Mutating a nanobody against ribosomal protein uL6

The starting design is a nanobody modelled against the large ribosomal subunit protein uL6 of Karelsulcia muelleri. It rests mainly on target loops and strands, using all three complementarity-determining regions (CDRs) and part of its framework. The structures and outcomes described here are all computed predictions, with no laboratory measurement behind them.

Target sequence: MSRIGNIPVLIPNNVFVKKQDNIIYINGPLGKLNQKIIGDINIIINNNNIIVKRKHNDKKNRALHGLYRMLIYNMIKGVYNGFKKKLELIGVGFRAKNNSNILDLNIGYSHNIIIKLPKSITLEVKMEKNKNTQIILKSYDKQLLGIVAAKIRSLRKPEPYKGKGIRYINEYVIKKTGKSAK

Starting nanobody: EVQVVESGGGLVQPGGSLRLSCAASGFTSGITISYIGWYRQAPGNQHERVAIIFSGGDAFYPDSVKGRFTISRDNAKNTGYLQMNSLKSEDTAVYYCATGVKRGGTPIGFYWGQGTQVTVSS

In silico complex, binder last:
Amino acid sequence: MSRIGNIPVLIPNNVFVKKQDNIIYINGPLGKLNQKIIGDINIIINNNNIIVKRKHNDKKNRALHGLYRMLIYNMIKGVYNGFKKKLELIGVGFRAKNNSNILDLNIGYSHNIIIKLPKSITLEVKMEKNKNTQIILKSYDKQLLGIVAAKIRSLRKPEPYKGKGIRYINEYVIKKTGKSAK
Amino acid sequence: EVQVVESGGGLVQPGGSLRLSCAASGFTSGITISYIGWYRQAPGNQHERVAIIFSGGDAFYPDSVKGRFTISRDNAKNTGYLQMNSLKSEDTAVYYCATGVKRGGTPIGFYWGQGTQVTVSS
Repeated sequence: MSRIGNIPVLIPNNVFVKKQDNIIYINGPLGKLNQKIIGDINIIINNNNIIVKRKHNDKKNRALHGLYRMLIYNMIKGVYNGFKKKLELIGVGFRAKNNSNILDLNIGYSHNIIIKLPKSITLEVKMEKNKNTQIILKSYDKQLLGIVAAKIRSLRKPEPYKGKGIRYINEYVIKKTGKSAK
Repeated sequence: EVQVVESGGGLVQPGGSLRLSCAASGFTSGITISYIGWYRQAPGNQHERVAIIFSGGDAFYPDSVKGRFTISRDNAKNTGYLQMNSLKSEDTAVYYCATGVKRGGTPIGFYWGQGTQVTVSS
């Protein structure tokens, strides 16, 4: 079904990939990742690319085929180029500090919130005059990056009327008046 | 303006050894080395990666040099090394050191030098 799953995944010349015991190992400039392969999925690694093949054409194997192709693609892109997530603080007096990869948040509660980030996550805080404070998270690990960003956002989700809280950059905020927001 | 200088090449007899060095300089604040890779090119051939080492210390080699070449790095000196043992005539090439750099979690680029000639002949 999906033709995207049949397209080879290119391996940059500064990325190394191997398969051992049904585990794919990927090393790159920004880090290393691995992924266990489950099911009747065959991974073919040559010097320049990775081809993900399924042995059977049933619904389960078509789903696994697409999943593993996307995971491997993201693993390579992550260790090669990296991913980022940007959050912004909306609210008077809201601020953040980066203390050696420990995020210190003042977001309107009686005490500040301290979060120690995994060391695979790089934290940057941007505070500029007349702009909302931004929390920038970077990692070679896309899945972990998403989990950490979502957890930070969950500490104070945007409110319906004024959008006060922590939101992803360009996040839609559903408003009760029925107006769309970007 | 990161700069890379390769050194340590020369003329050696088959079975001999050489140690190549890759010195990187010109780093500004917050920039670190993400990997060091050694590549070689013989006349009329394409570039071949002969070793790569990542910032975590993991090193990888093609079968053509595995067991004979060893890559290492000294992070304090921003220097990489390629120890080449049991050299063969087919190892004759210009050797280049590619030094990848990053700021935090973001890659910035690659740098390499003029190369160093390795000649293996009896």

Residues are numbered sequentially along each chain, not by an antibody scheme. CDR1 and CDR2 gather around target Asn14, Phe16, Asn27 and Pro29, and the nanobody's Asp58 forms a salt bridge with target Lys32. Framework residues Tyr39 and Arg49 hydrogen-bond to the backbone of target Asn13, while CDR3 reaches target Leu30, Asn81 and Lys138. Each round makes one mutation in the baseline, the best nanobody so far.

Round 1 tries Phe60Trp in CDR2, and predicted affinity falls sharply. Phe60 lies against target Phe16 and Asn27, but with tryptophan the nanobody cannot be placed reliably. The double ring may be too large for this spot.

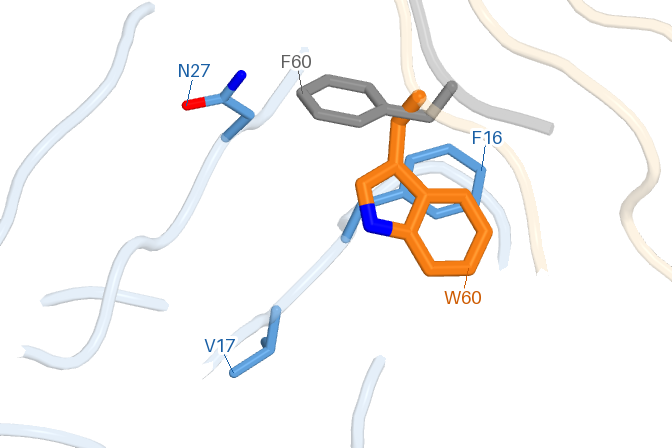
Phe60Trp, with the old side chain in gray, the new one in orange, and target Phe16, Val17 and Asn27 in blue. Here and below, any dashes link polar atoms that lie close in one sampled model; the text counts only contacts that most of the models share.

In round 2, Tyr35Leu in CDR1 is predicted to weaken binding. Leucine still touches target Asn14 and Pro29, but the nanobody's Phe54 loses both while gaining target Phe16. The tyrosine ring may therefore help seat CDR2 as well as making its own contacts.

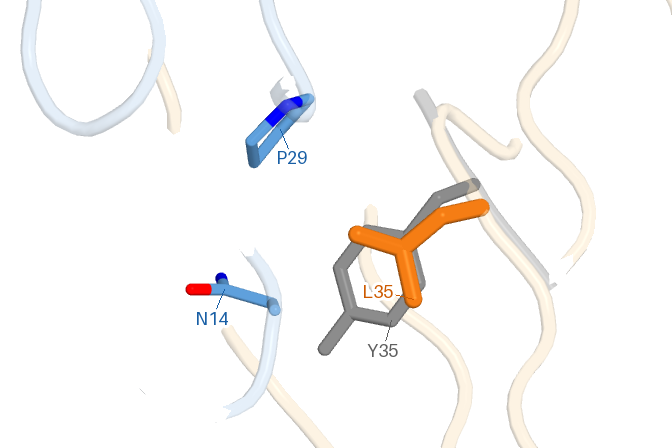
Tyr35Leu with target Asn14 and Pro29.

Round 3 makes Phe60Asn, which is expected to be a far weaker binder. No dependable arrangement emerges once the ring against target Phe16 and Asn27 is gone. A short polar amide is probably a poor substitute for that aromatic surface.

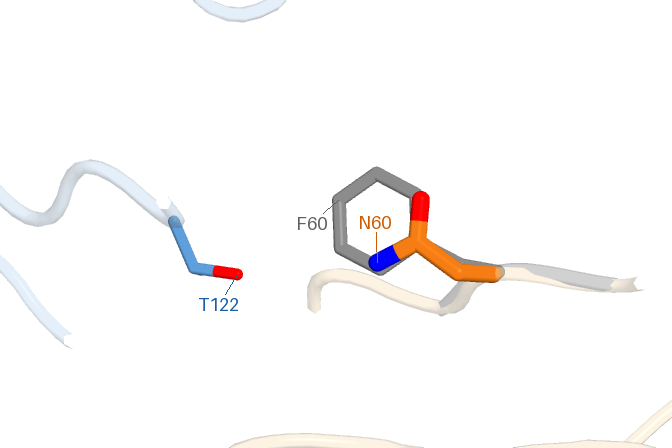
Phe60Asn with target Thr122, the earlier nanobody superimposed.

Ile52Thr in CDR2, in round 4, is predicted to be very harmful. Isoleucine rests against target Asn14, whereas threonine leaves the binding geometry uncertain. Even beside a polar residue, the larger hydrocarbon side chain seems to supply useful packing.

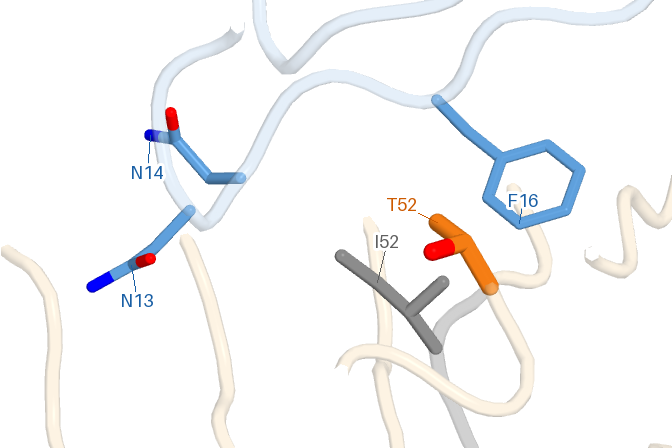
Ile52Thr with target Asn13, Asn14 and Phe16.

Round 5 introduces Ser34Tyr in CDR1, and predicted affinity drops steeply. The small serine fits against target Pro29, and the tyrosine variant yields no convincing complex. There may be too little room for a ring.

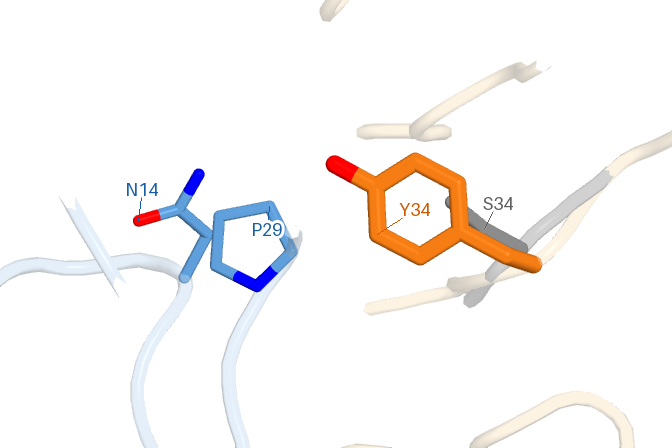
Ser34Tyr with target Asn14 and Pro29, the earlier nanobody superimposed.

In round 6, Phe60Tyr is predicted to be harmless but no improvement. The ring keeps its place against target Phe16 and Asn27. Both Tyr60 and the nanobody's Asp58 gain hydrogen bonds to Asn27, and its Phe54 reaches target Phe16. The new bonds may only repay the cost of taking polar groups out of water. Phe60 stays.

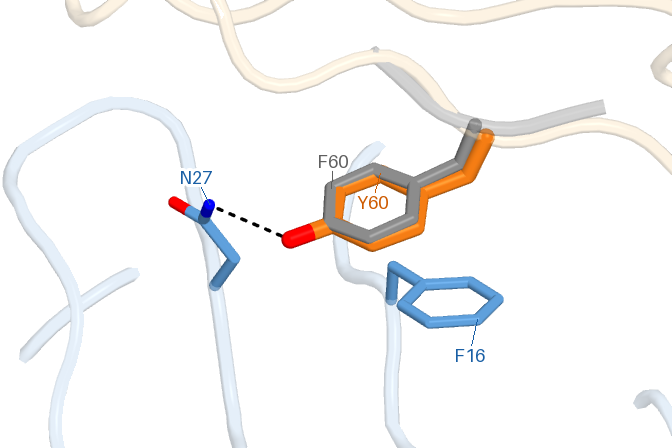
Phe60Tyr with target Phe16 and Asn27.

Ser34Ile, in round 7, is predicted to weaken binding greatly. As with tyrosine, replacing the serine beside target Pro29 leaves no trustworthy placement. An aromatic and a branched side chain fare alike, which suggests that size is the problem.

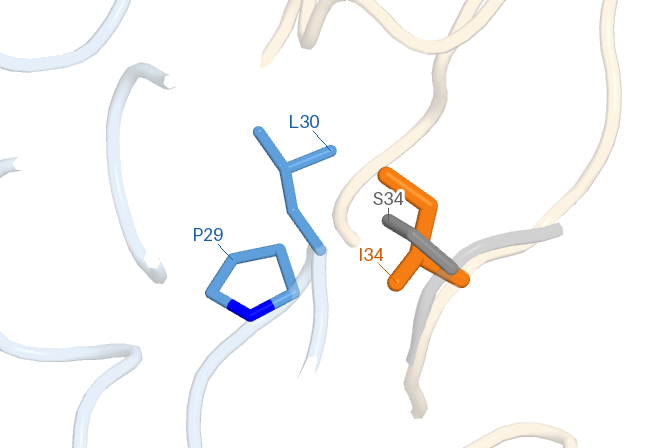
Ser34Ile with target Pro29 and Leu30.

Round 8 tries Thr106Trp in CDR3, and predicted affinity rises. Threonine's hydrogen bond to target Lys138 gives way to packing against Phe83, Lys84 and Lys138. The broad indole ring plausibly suits both the phenylalanine and the hydrocarbon stems of the lysines. Elsewhere, the nanobody's Phe54 gains target Phe16, and its Phe110 gains target Tyr80. This variant becomes the baseline.

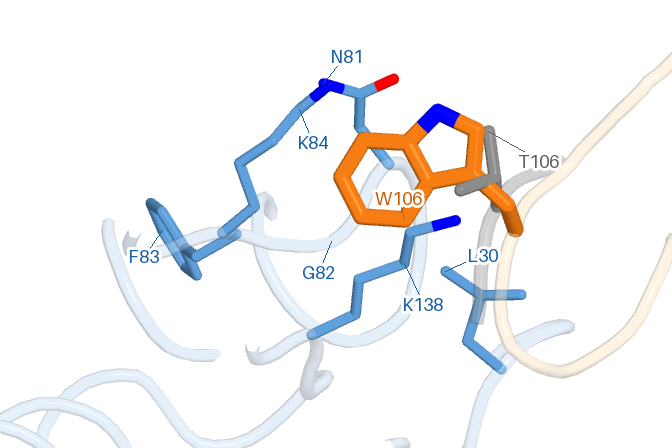
Thr106Trp with target Phe83, Lys84, Lys138 and neighbouring residues.

In round 9, Phe54Leu in CDR2 is expected to give a much weaker binder. Phe54 spans target Asn14, Phe16, Asn27, Gly28 and Pro29, and with leucine the complex is no longer modelled with confidence. A smaller, branched side chain probably cannot cover what the flat ring does.

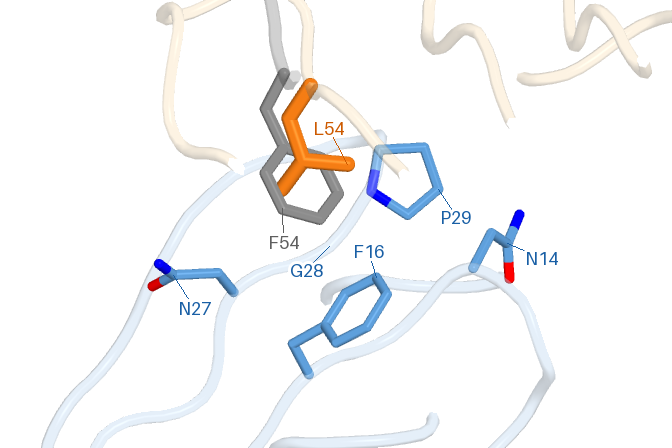
Phe54Leu with target Asn14, Phe16, Asn27, Gly28 and Pro29.

Round 10 makes Gly105Leu in CDR3, leaving predicted affinity about level. Glycine only grazes target Leu30 and Thr122, while leucine lies against Thr122 and Tyr140 and hydrogen-bonds through its backbone to Lys138. However, the nanobody's Trp106 trades target Phe83 and Lys84 for Ile136, and its Pro107 loses target Asn81. Gains and losses appear to cancel, and the mutation is not kept.

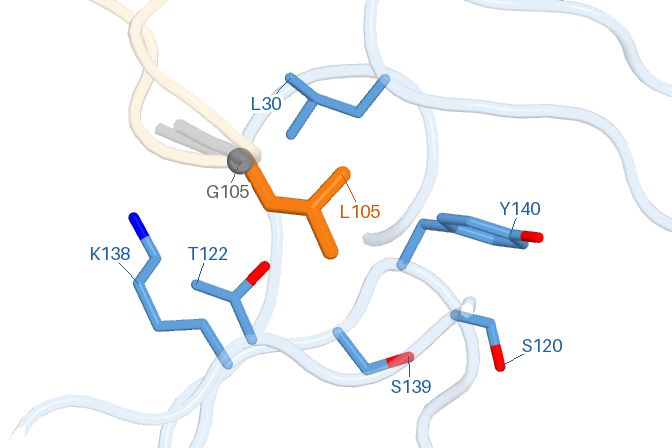
Gly105Leu with target Thr122, Lys138, Tyr140 and neighbouring residues.

Gly105His, in round 11, is predicted to be slightly helpful. Where glycine offers almost nothing, histidine meets target Ser120 and Tyr140 and hydrogen-bonds to Thr122 through both backbone and side chain. Its polar ring seems to suit this hydroxyl-rich patch without displacing the nanobody's Trp106. His105 joins the baseline.

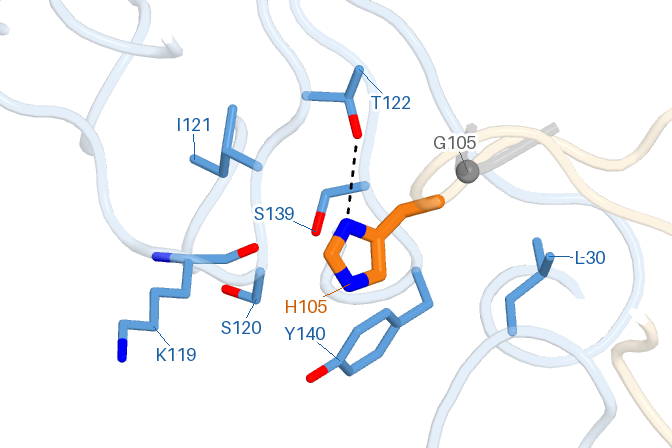
Gly105His with target Ser120, Thr122, Tyr140 and neighbouring residues.

Round 12 tests Pro107Met in CDR3, and predicted binding hardly changes. Methionine keeps proline's contacts with target Leu30 and Asn81 and adds Pro29. Meanwhile, the nanobody's Phe110 loses that same proline and its Trp106 loses target Gly82, so the longer chain may merely redistribute the packing. Pro107 stays.

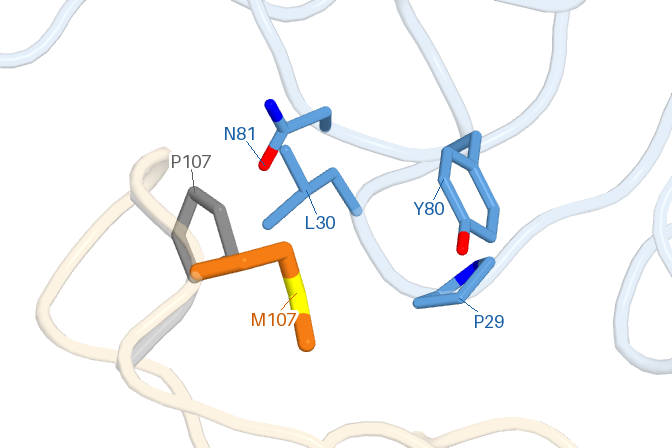
Pro107Met with target Pro29, Leu30, Tyr80 and Asn81.

With His105Ser in round 13, predicted affinity falls. Serine retains the hydrogen bonds to target Thr122, bonds to the backbone of Ser120 and touches Lys138, but lacks histidine's packing against Tyr140. The nanobody's Trp106 also shifts from target Gly82, Phe83 and Lys84 toward Thr122 and Ile136. Hydrogen bonds alone apparently cannot replace the ring, and His105 is retained.

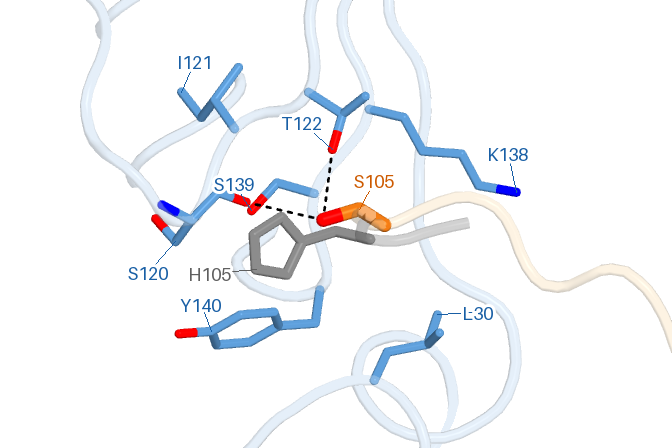
His105Ser with target Ser120, Thr122, Lys138, Tyr140 and neighbouring residues.

Round 14 makes the reversion Trp106Thr, which is predicted to be harmful. The hydrogen bond to target Lys138 returns, but the packing across Gly82, Phe83, Lys84 and Lys138 disappears. The nanobody's His105 gains target Ser139 but loses its backbone bond to Thr122, and its Phe110 leaves target Pro29 and Tyr80. Tryptophan, which stays, seems to support other parts of CDR3 too.

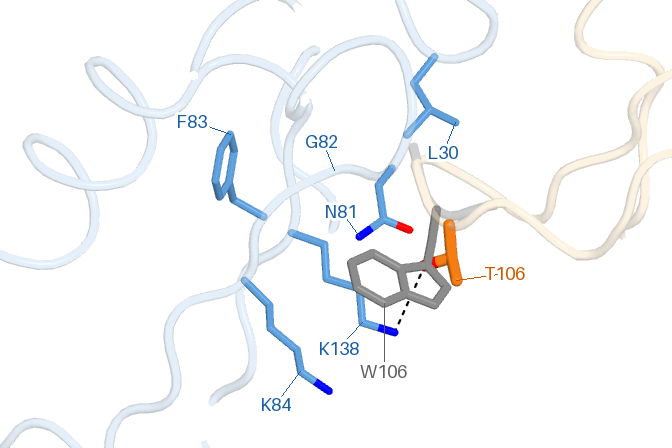
Trp106Thr with target Gly82, Phe83, Lys84, Lys138 and neighbouring residues.

In round 15, Lys102Arg in CDR3 is predicted to strengthen binding slightly. Arginine preserves lysine's contact with target Leu30 and adds hydrogen bonds to the backbone of Pro29 and Leu30. Since the charge is unchanged, the benefit probably comes from the way the guanidinium group reaches backbone carbonyls. Arg102 is carried forward.

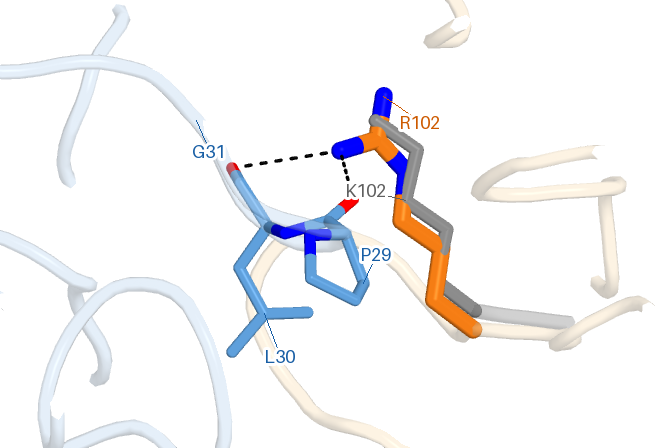
Lys102Arg with target Pro29, Leu30 and Gly31.

Round 16 introduces Phe110Leu in CDR3, and the result is expected to be a weaker binder. Phenylalanine touches target Pro29 and Tyr80, whereas leucine makes no consistent contact, perhaps for lack of reach. The nanobody's Arg49 and Ile52 gain target Phe16, but hydrogen bonds from its Tyr39 and Arg49 to the target backbone at Asn13 and Val15, respectively, are lost. Phe110 stays.

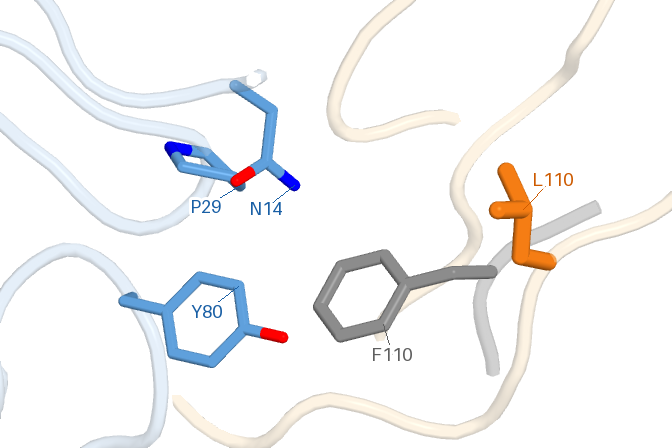
Phe110Leu with target Asn14, Pro29 and Tyr80.

Round 17 tries Phe60Tyr on the current baseline, and predicted affinity is essentially unchanged. Tyrosine again keeps the packing against target Phe16 and Asn27 and adds a hydrogen bond to Asn27. The nanobody's His105 exchanges bonds to target Thr122 and the Ser120 backbone for bonds to the backbone of Leu30 and Lys119, a shift the local contacts do not explain. The baseline keeps Phe60.

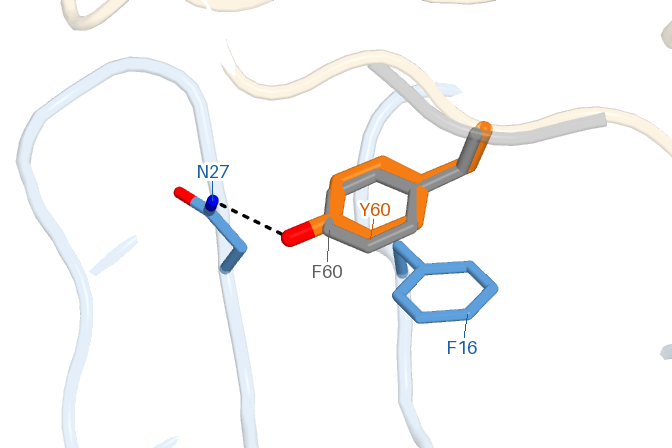
Phe60Tyr beside target Phe16 and Asn27.

The best design overall carries Lys102Arg/Gly105His/Thr106Trp, all in CDR3, and is expected to be a far stronger binder than the starting nanobody. Its interface is modelled with confidence.

Final nanobody: EVQVVESGGGLVQPGGSLRLSCAASGFTSGITISYIGWYRQAPGNQHERVAIIFSGGDAFYPDSVKGRFTISRDNAKNTGYLQMNSLKSEDTAVYYCATGVRRGHWPIGFYWGQGTQVTVSS

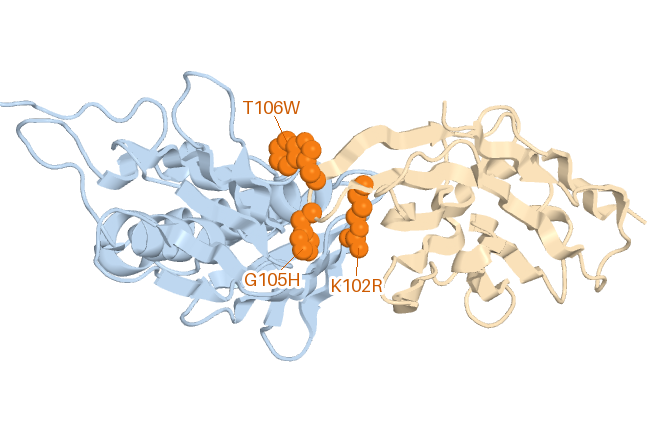
The whole final complex, with the target in pale blue, the nanobody in pale orange, and the side chains of Lys102Arg/Gly105His/Thr106Trp as orange spheres.

Around target Asn14, Phe16, Asn27 and Pro29, the predictions favor a close, largely aromatic fit. On the nanobody, that means Tyr35, Phe54 and Phe110, a small serine at 34, a hydrophobic isoleucine at 52, and phenylalanine or tyrosine at 60. Its Tyr39, Arg49 and Asp58 add polar contacts, although no mutation tests them directly.

In CDR3, the predictions favor a broad tryptophan at 106 against target Phe83, Lys84 and Lys138. Smaller gains come from histidine at 105 beside target Ser120, Thr122 and Tyr140, and from arginine at 102 along the target backbone at Pro29 and Leu30. Nanobody position 107 accepts proline or methionine. The predictions argue against bulk at 34, threonine at 52 or 106, tryptophan or asparagine at 60, serine at 105, and leucine in place of the rings at 35, 54 and 110. Added contacts appear most useful when they leave the neighbouring packing intact.